The target is a DUF6705 domain-containing protein from Chryseobacterium.

Target sequence: MKKLFLFILLGGTFFCNAQEVLPLTSMNNELPLNAYIKDIDNQLPAFEGKWEGISNNKTFTIVFKKVKYYDTLAQKNPYYKDMLWGKFQVKDLNGKTLFDNLSLEDNYSKIQGMRIHPSGKYELIYIDPDLCNKVGLIMIGFTDSSKKELKFKYKDYPQSLDSSCFYYGKPIDQQPDPLPKEIILTKQ

Starting binder: MSEARRRRRSPRGKKLRRAQFEIAPEIFGSRPDESVFDDTPEADRELDRMAERLQRRFRELEKELS

Computed backbone of the complex, before any changes:
Amino acid sequence: MKKLFLFILLGGTFFCNAQEVLPLTSMNNELPLNAYIKDIDNQLPAFEGKWEGISNNKTFTIVFKKVKYYDTLAQKNPYYKDMLWGKFQVKDLNGKTLFDNLSLEDNYSKIQGMRIHPSGKYELIYIDPDLCNKVGLIMIGFTDSSKKELKFKYKDYPQSLDSSCFYYGKPIDQQPDPLPKEIILTKQ
Amino acid sequence: MSEARRRRRSPRGKKLRRAQFEIAPEIFGSRPDESVFDDTPEADRELDRMAERLQRRFRELEKELS
């Protein structure tokens, strides 16, 4: 009777599944099943919305939206992640649209968040299927405590192109390069 | 619209995109700090190594989902 009662209580506590909750600084390697890389300190909402700046005689506009994503393919264990998704537009100074994906559905966003750094800056990845899977890294951070100005830094790397790419063999200055290397964006 | 663009927007192409974004943090997320964003030759070499790994994984995914 006493041991059976204790076994029932332990069995009850065994059925209380606590979700592992991890901060946005976490790397997504070796996560427990259904872990949650959560925006515990609510850091992502300040980045949300429409941001705009001018660089190299072009107007760059980017919209960030916070989502809770369920990652099922990259890890042995599926997990949840709070992240930003980004869509952007580039216009020349005459107002001609050079690149635009603002009107696409959110799940076609070409920019997705990866992690917050200890500095409070947020790292994202850019993957562009319309530009032969052009890839690069993005870092965003506020310039001051008002959170009205955003420093945006982009690092691209050389693509291994082949003849299936529509700009293969073009001079570098004729290859598409939508994102500014570095720009100050203002909240709209 | 090109045939390549139509294929990228297909159900298979959407799954490929999802997989690419899910795999990328495995490659880039192993770094301990922000130094890859420095304007130094060392940062550029690190980025190039990671980019080669990522592009190789993308080609593997594309074959897998063909």

All structures here are modelled, and every effect on binding is computed from the predicted interface rather than measured.

## Variant 1

What does Phe37Glu/Asp44Thr, in the binder's long loop and third helix, do to the starting design? Predicted affinity falls. Phe37 lies against target Glu123, Leu137, Ile138, Met139 and Lys155, a largely nonpolar patch that glutamate abandons for a salt bridge to target Lys121. Thr44 also gives up the salt bridge to target Lys155, so either loss could be responsible.

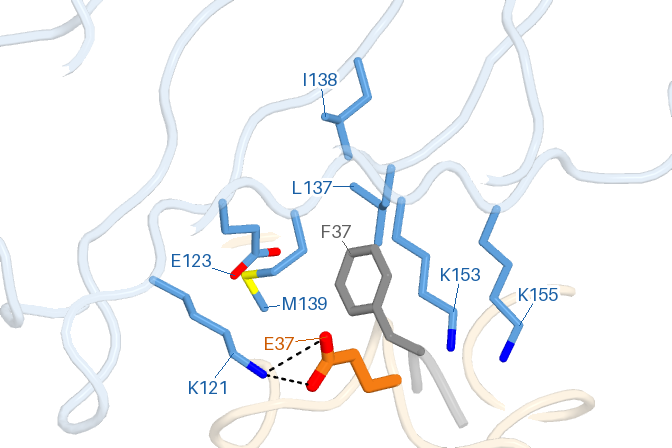
Phe37Glu near target Lys121, Leu137 and Met139, with the old side chain gray, the new one orange and target residues blue. The close-ups each come from a single predicted structure, whose polar contacts are dashed; the text follows the consensus of the predictions, so the two can differ.

## Variant 2

How does Gln20Met/Asp38Gly, in the second helix and loop, compare? It is predicted to impair binding. Met20 packs against target Ile127 and Asn133, which glutamine only grazes, and Gly38 keeps the backbone hydrogen bond to target Lys155. Glycine may loosen the loop, since neighboring Phe37 loses target Glu123, but the substitutions are not separated.

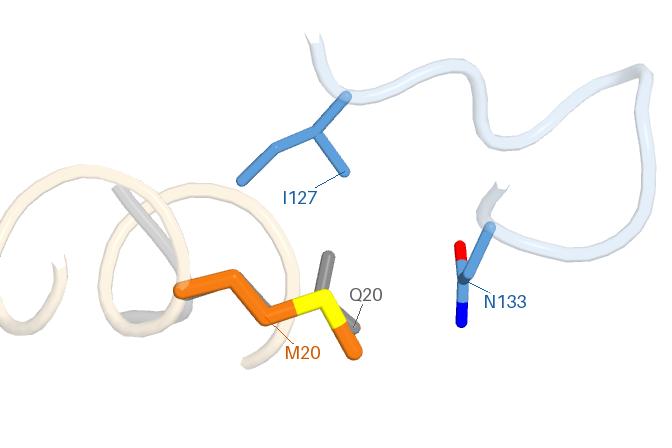
Gln20Met beside target Ile127 and Asn133.

## Variant 3

What follows from Gln55Arg in the third helix? Computed binding is essentially unchanged. Glutamine skims the target's Tyr157–Ser160 loop, while arginine rests on Ser160 without finding an acidic partner. The starting design remains the parent.

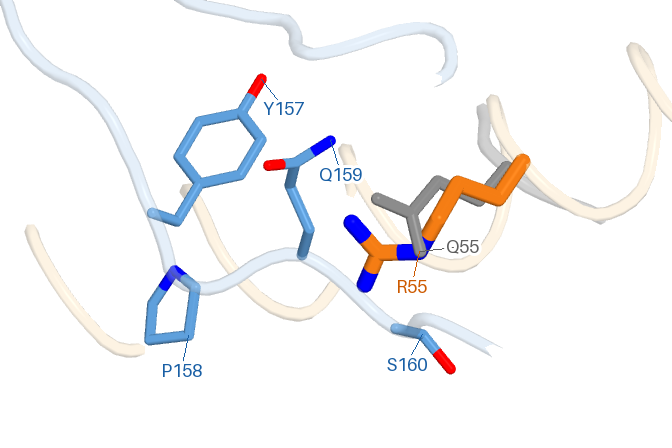
Gln55Arg beside target Tyr157, Pro158, Gln159 and Ser160.

## Variant 4

How does the second helix respond to Arg18Pro/Glu22Ala? Predicted affinity falls sharply. Arg18 and Glu22 both hydrogen-bond to the target's stretch around Tyr69 and Thr72. Those bonds vanish and the binder shifts, placing Pro18 against target Lys110 and Pro129. Proline may also distort the helix, though its share of the effect is unknown.

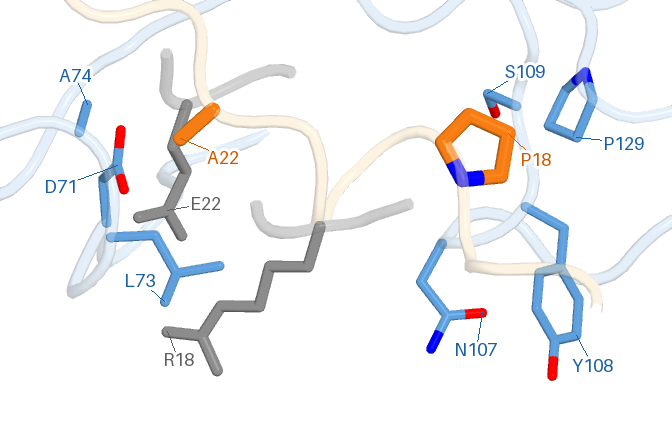
Arg18Pro/Glu22Ala with target Asp71, Leu73, Ala74, Tyr108 and Pro129.

## Variant 5

Does reversing a charge with Glu22Arg help? It is predicted to be deleterious. Glu22 sits near the like-charged target Asp71, but hydrogen-bonds to target Tyr69 and the backbone of Thr72–Ala74. Arginine forms no salt bridge and only brushes target Leu73 and Ala74. Binder Arg18 also loses its bonds to target Tyr69 and Thr72, perhaps disturbed by the nearby positive charge.

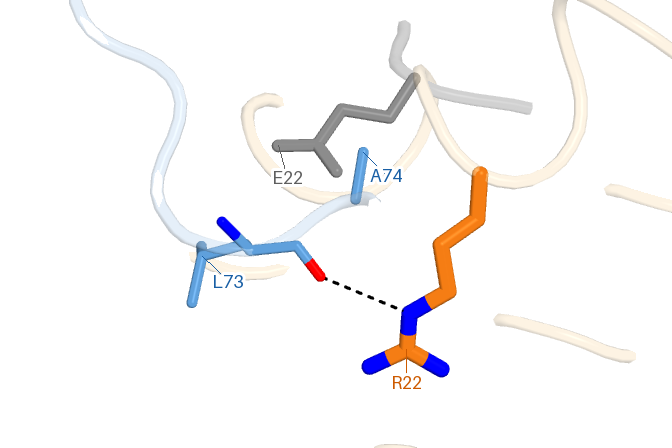
Glu22Arg near target Leu73 and Ala74, with the old binder laid onto the new pose.

## Variant 6

What is the effect of Arg5Glu/Pro25Gly, in the first and second helices? Predicted affinity rises, and this variant becomes the parent. Position 5 has no lasting target contact either way. Pro25 packs on target Met114, whereas Gly25 makes a backbone hydrogen bond to target Asn28, and binder Phe58 gains target Asn133. Removing proline may let the helix settle, although a contribution from Glu5 cannot be excluded.

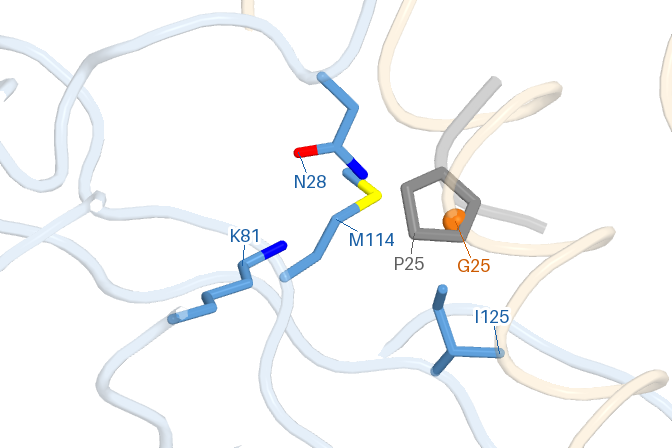
Pro25Gly near target Asn28 and Met114.

## Variant 7

How does Phe28Leu/Arg31Val, in the second helix and loop, fare? Computed binding goes down. Leucine keeps target Leu137 and exchanges Met114 for Ile125. Valine forfeits Arg31's salt bridge to target Glu123 and its backbone bond to target Arg115. Weaker loop attachment is a plausible cause, but neither substitution is tested alone.

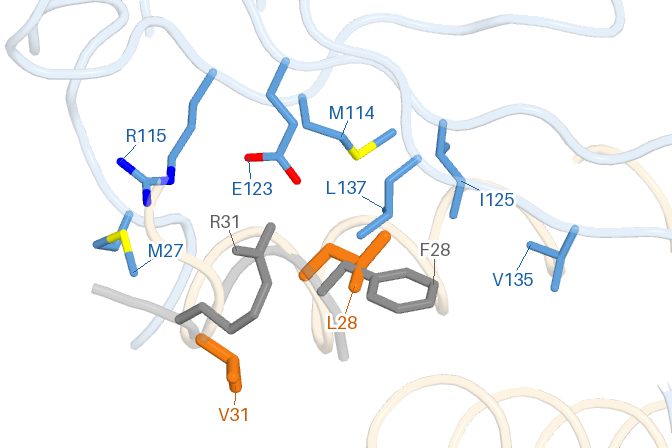
Phe28Leu/Arg31Val with target Met114, Arg115, Glu123, Ile125 and Leu137.

## Variant 8

What happens with Glu22Trp/Phe37Tyr, in the second helix and loop? The pair is predicted to be neutral and is not kept. Tyr37 preserves the ring's packing and adds hydrogen bonds to target Glu123 and the backbone of Ile138. Trp22 trades glutamate's hydrogen bonds for contact with target Ala74. Either the effects cancel or both are small.

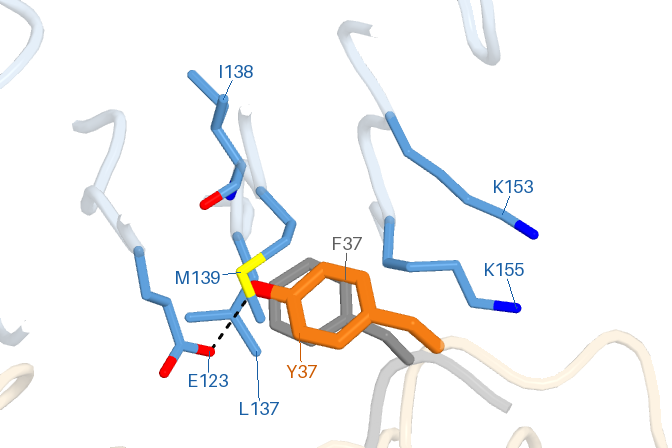
Phe37Tyr with target Glu123, Leu137, Ile138 and Met139.

## Variant 9

What comes of making the third helix more polar with Leu54Lys/Phe58Ser? Predicted affinity holds about level, and the parent stays. Position 54 loses its packing on target Val135, and position 58 leaves target Ile127 and Asn133. These contacts may be dispensable, or new ones, such as binder Phe28 against target Tyr157, may compensate.

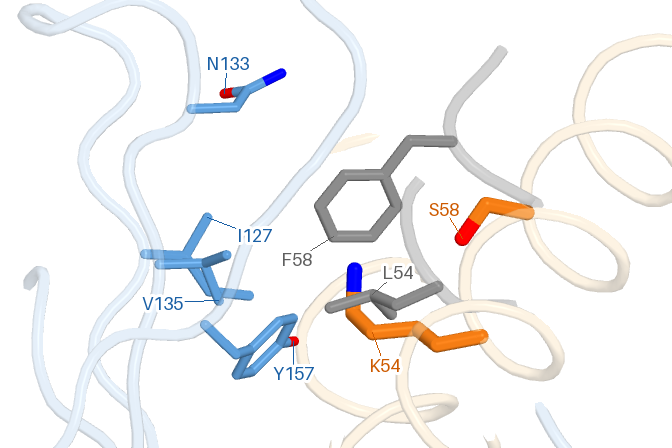
Leu54Lys/Phe58Ser near target Ile127, Asn133, Val135 and Tyr157.

## Variant 10

Is Glu22Gln/Glu34Tyr, in the second helix and loop, an improvement? It is predicted to destabilize the complex. Gln22 replaces the like-charge pairing with a hydrogen bond to target Asp71, but loses the bond to Tyr69. Tyr34 still packs on target His117 and Met139, yet lacks glutamate's hydrogen bond to Ser119 and salt bridge to Lys121. Since position 22 appears to tolerate even tryptophan, position 34 is the likelier cause.

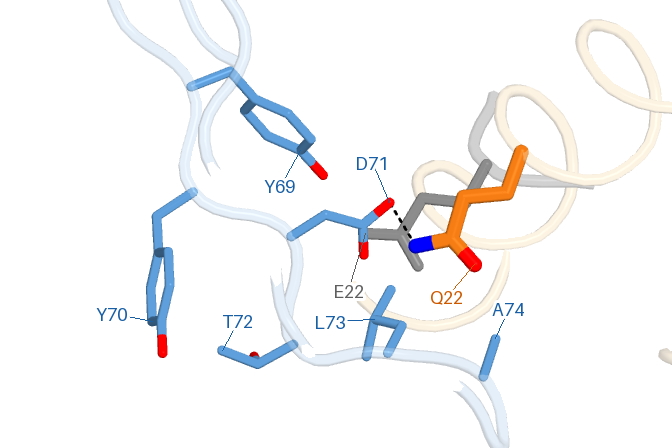
Glu22Gln beside target Tyr69, Asp71 and Leu73.

## Variant 11

What does a larger side chain, Ala24Ile, do in the second helix? Predicted affinity drops. Alanine touches target Ile125, and isoleucine reaches Ile127 and Val135 as well. However, binder Phe21 loses target Lys110 and binder Glu22 loses target Tyr69, suggesting that the branched side chain nudges the helix out of place.

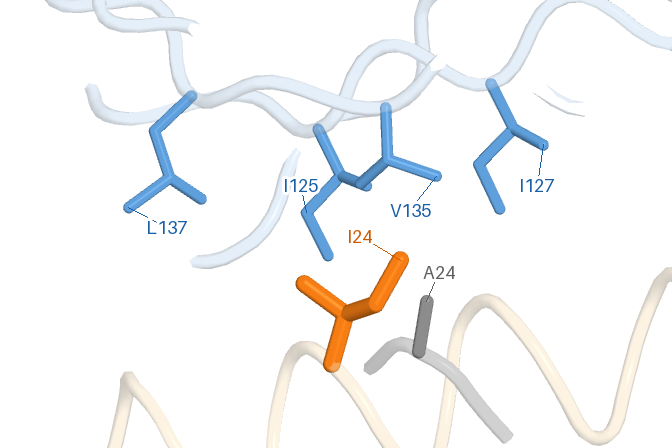
Ala24Ile against target Ile125, Ile127 and Val135.

## Variant 12

How does Phe28Leu/Val36Phe, in the second helix and loop, turn out? It is predicted to impair binding. Leu28 adds target Ile125 and Tyr157, and Phe36 packs on target Leu137 and Tyr157, where valine made little contact. Meanwhile, salt bridges from binder Asp39 to target Lys153 and from binder Asp44 to target Lys155 disappear. The bulky ring may displace the loop, though Leu28 could also contribute.

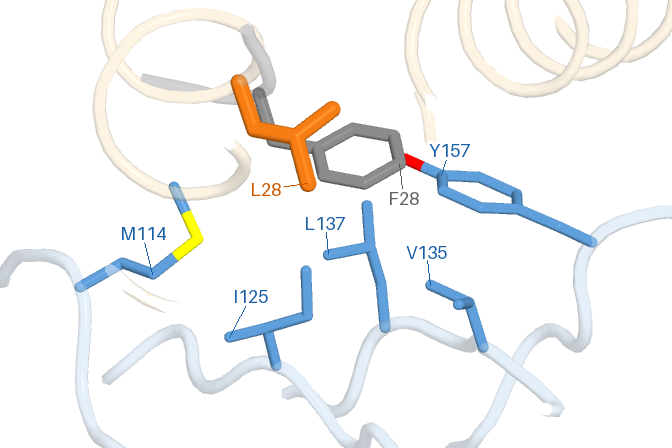
Phe28Leu with target Met114, Ile125, Leu137 and Tyr157.

## Variant 13

What about Phe28Ala alone? Computed binding goes up, making this the new parent. Alanine gives up the ring's packing on target Met114 and Leu137, while binder Met50 and Leu54 come to rest on target Tyr157. Removing bulk may let the third helix seat more closely. Salt bridges from binder Arg31 and Asp44 are lost too, so their loss alone probably does not explain earlier setbacks.

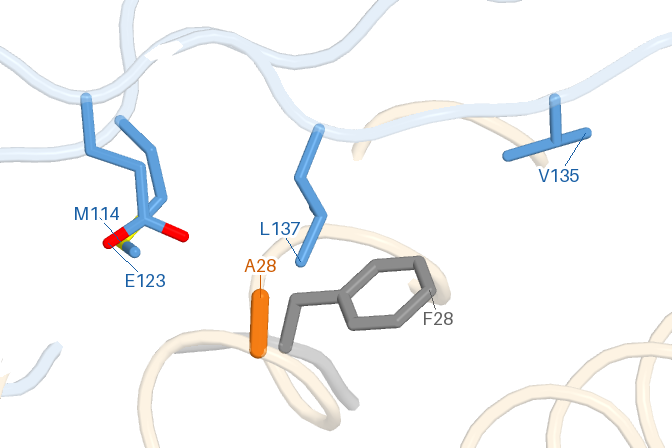
Phe28Ala near target Met114, Glu123, Val135 and Leu137.

## Variant 14

Does Lys14Arg/Glu46Ile, in the second and third helices, matter? It is predicted to be neutral, leaving the parent in place. Both lysine and arginine merely graze target Tyr108, and position 46 stays clear of the target, so the interface is hardly altered.

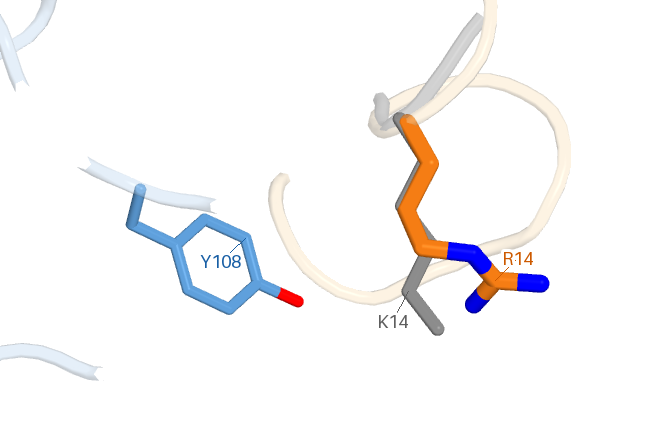
Lys14Arg near target Tyr108.

## Variant 15

What does Gln55Arg do in the current parent? Predicted affinity barely moves, and glutamine is retained. Gln55 now hydrogen-bonds to the backbone of target Pro158. Arginine makes the same bond and adds contact with target Ser160, apparently to little effect.

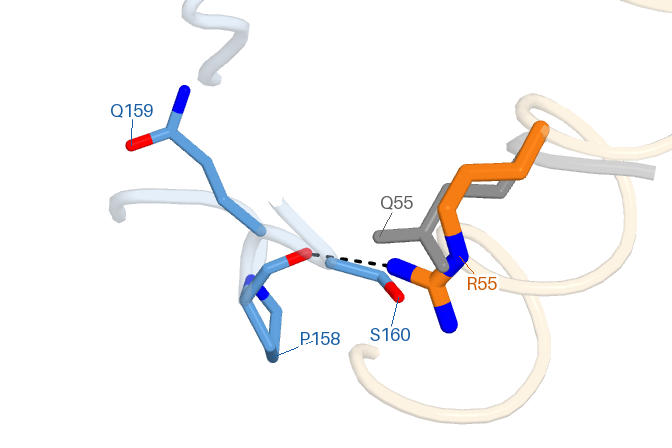
Gln55Arg beside target Pro158, Gln159 and Ser160.

## Variant 16

How does Phe37Tyr perform by itself? Computed binding stays about the same, so phenylalanine remains. The ring keeps its packing, and the hydroxyl again bonds to target Glu123 and the backbone of Ile138. Those bonds may only repay the cost of removing water from the polar groups.

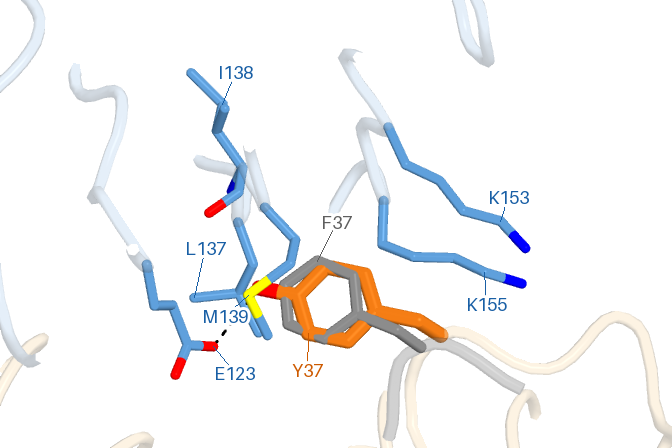
Phe37Tyr with target Glu123, Leu137, Ile138 and Met139.

## Variant 17

What does shortening the acid with Glu22Asp achieve? It is predicted to be neutral and is not adopted. In this parent, Glu22 already lacks its earlier hydrogen bonds and simply lies against target Asp71. Aspartate loses that packing but keeps the like-charge proximity, suggesting that the position now contributes little.

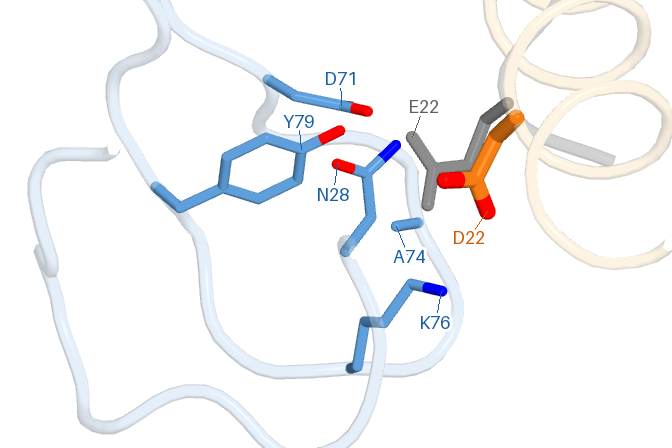
Glu22Asp near target Asp71 and Ala74.

## What the predictions favor

The best design is variant 13, carrying Arg5Glu/Pro25Gly/Phe28Ala, with a confidently modelled interface and higher predicted affinity than the start.

Final binder: MSEAERRRRSPRGKKLRRAQFEIAGEIAGSRPDESVFDDTPEADRELDRMAERLQRRFRELEKELS

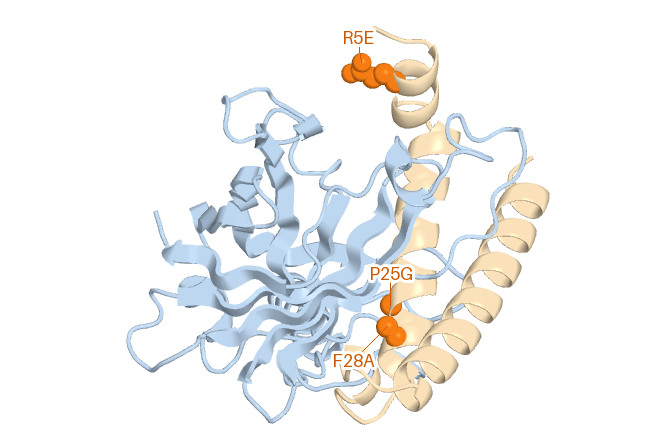
The final complex, with the target pale blue, the binder pale orange and side chains that differ from the start as orange spheres.

The predictions favor an aromatic residue, phenylalanine or tyrosine, at binder position 37 against target Leu137, Ile138 and Met139. Around it, acidic Glu34 pairs with target Lys121 and Asp39 with target Lys153 and Lys155. Binder Phe21, never varied, covers target Ile125 and Ile127, while binder Leu47, Met50, Ala51 and Leu54 offer nonpolar surface to target Tyr157.

Small side chains are favored along the second helix: alanine at 24 and 28, and probably glycine at 25. Positions 14, 46 and 55 tolerate the changes tried, as does the 54/58 pair.

The predictions argue against isoleucine at 24 and arginine at 22. With less certainty, because they come from paired substitutions, they also disfavor proline at 18, valine at 31, tyrosine at 34, phenylalanine at 36, glutamate at 37 and glycine at 38. Against this target, leaving the helices room to settle appears more useful than adding contacts.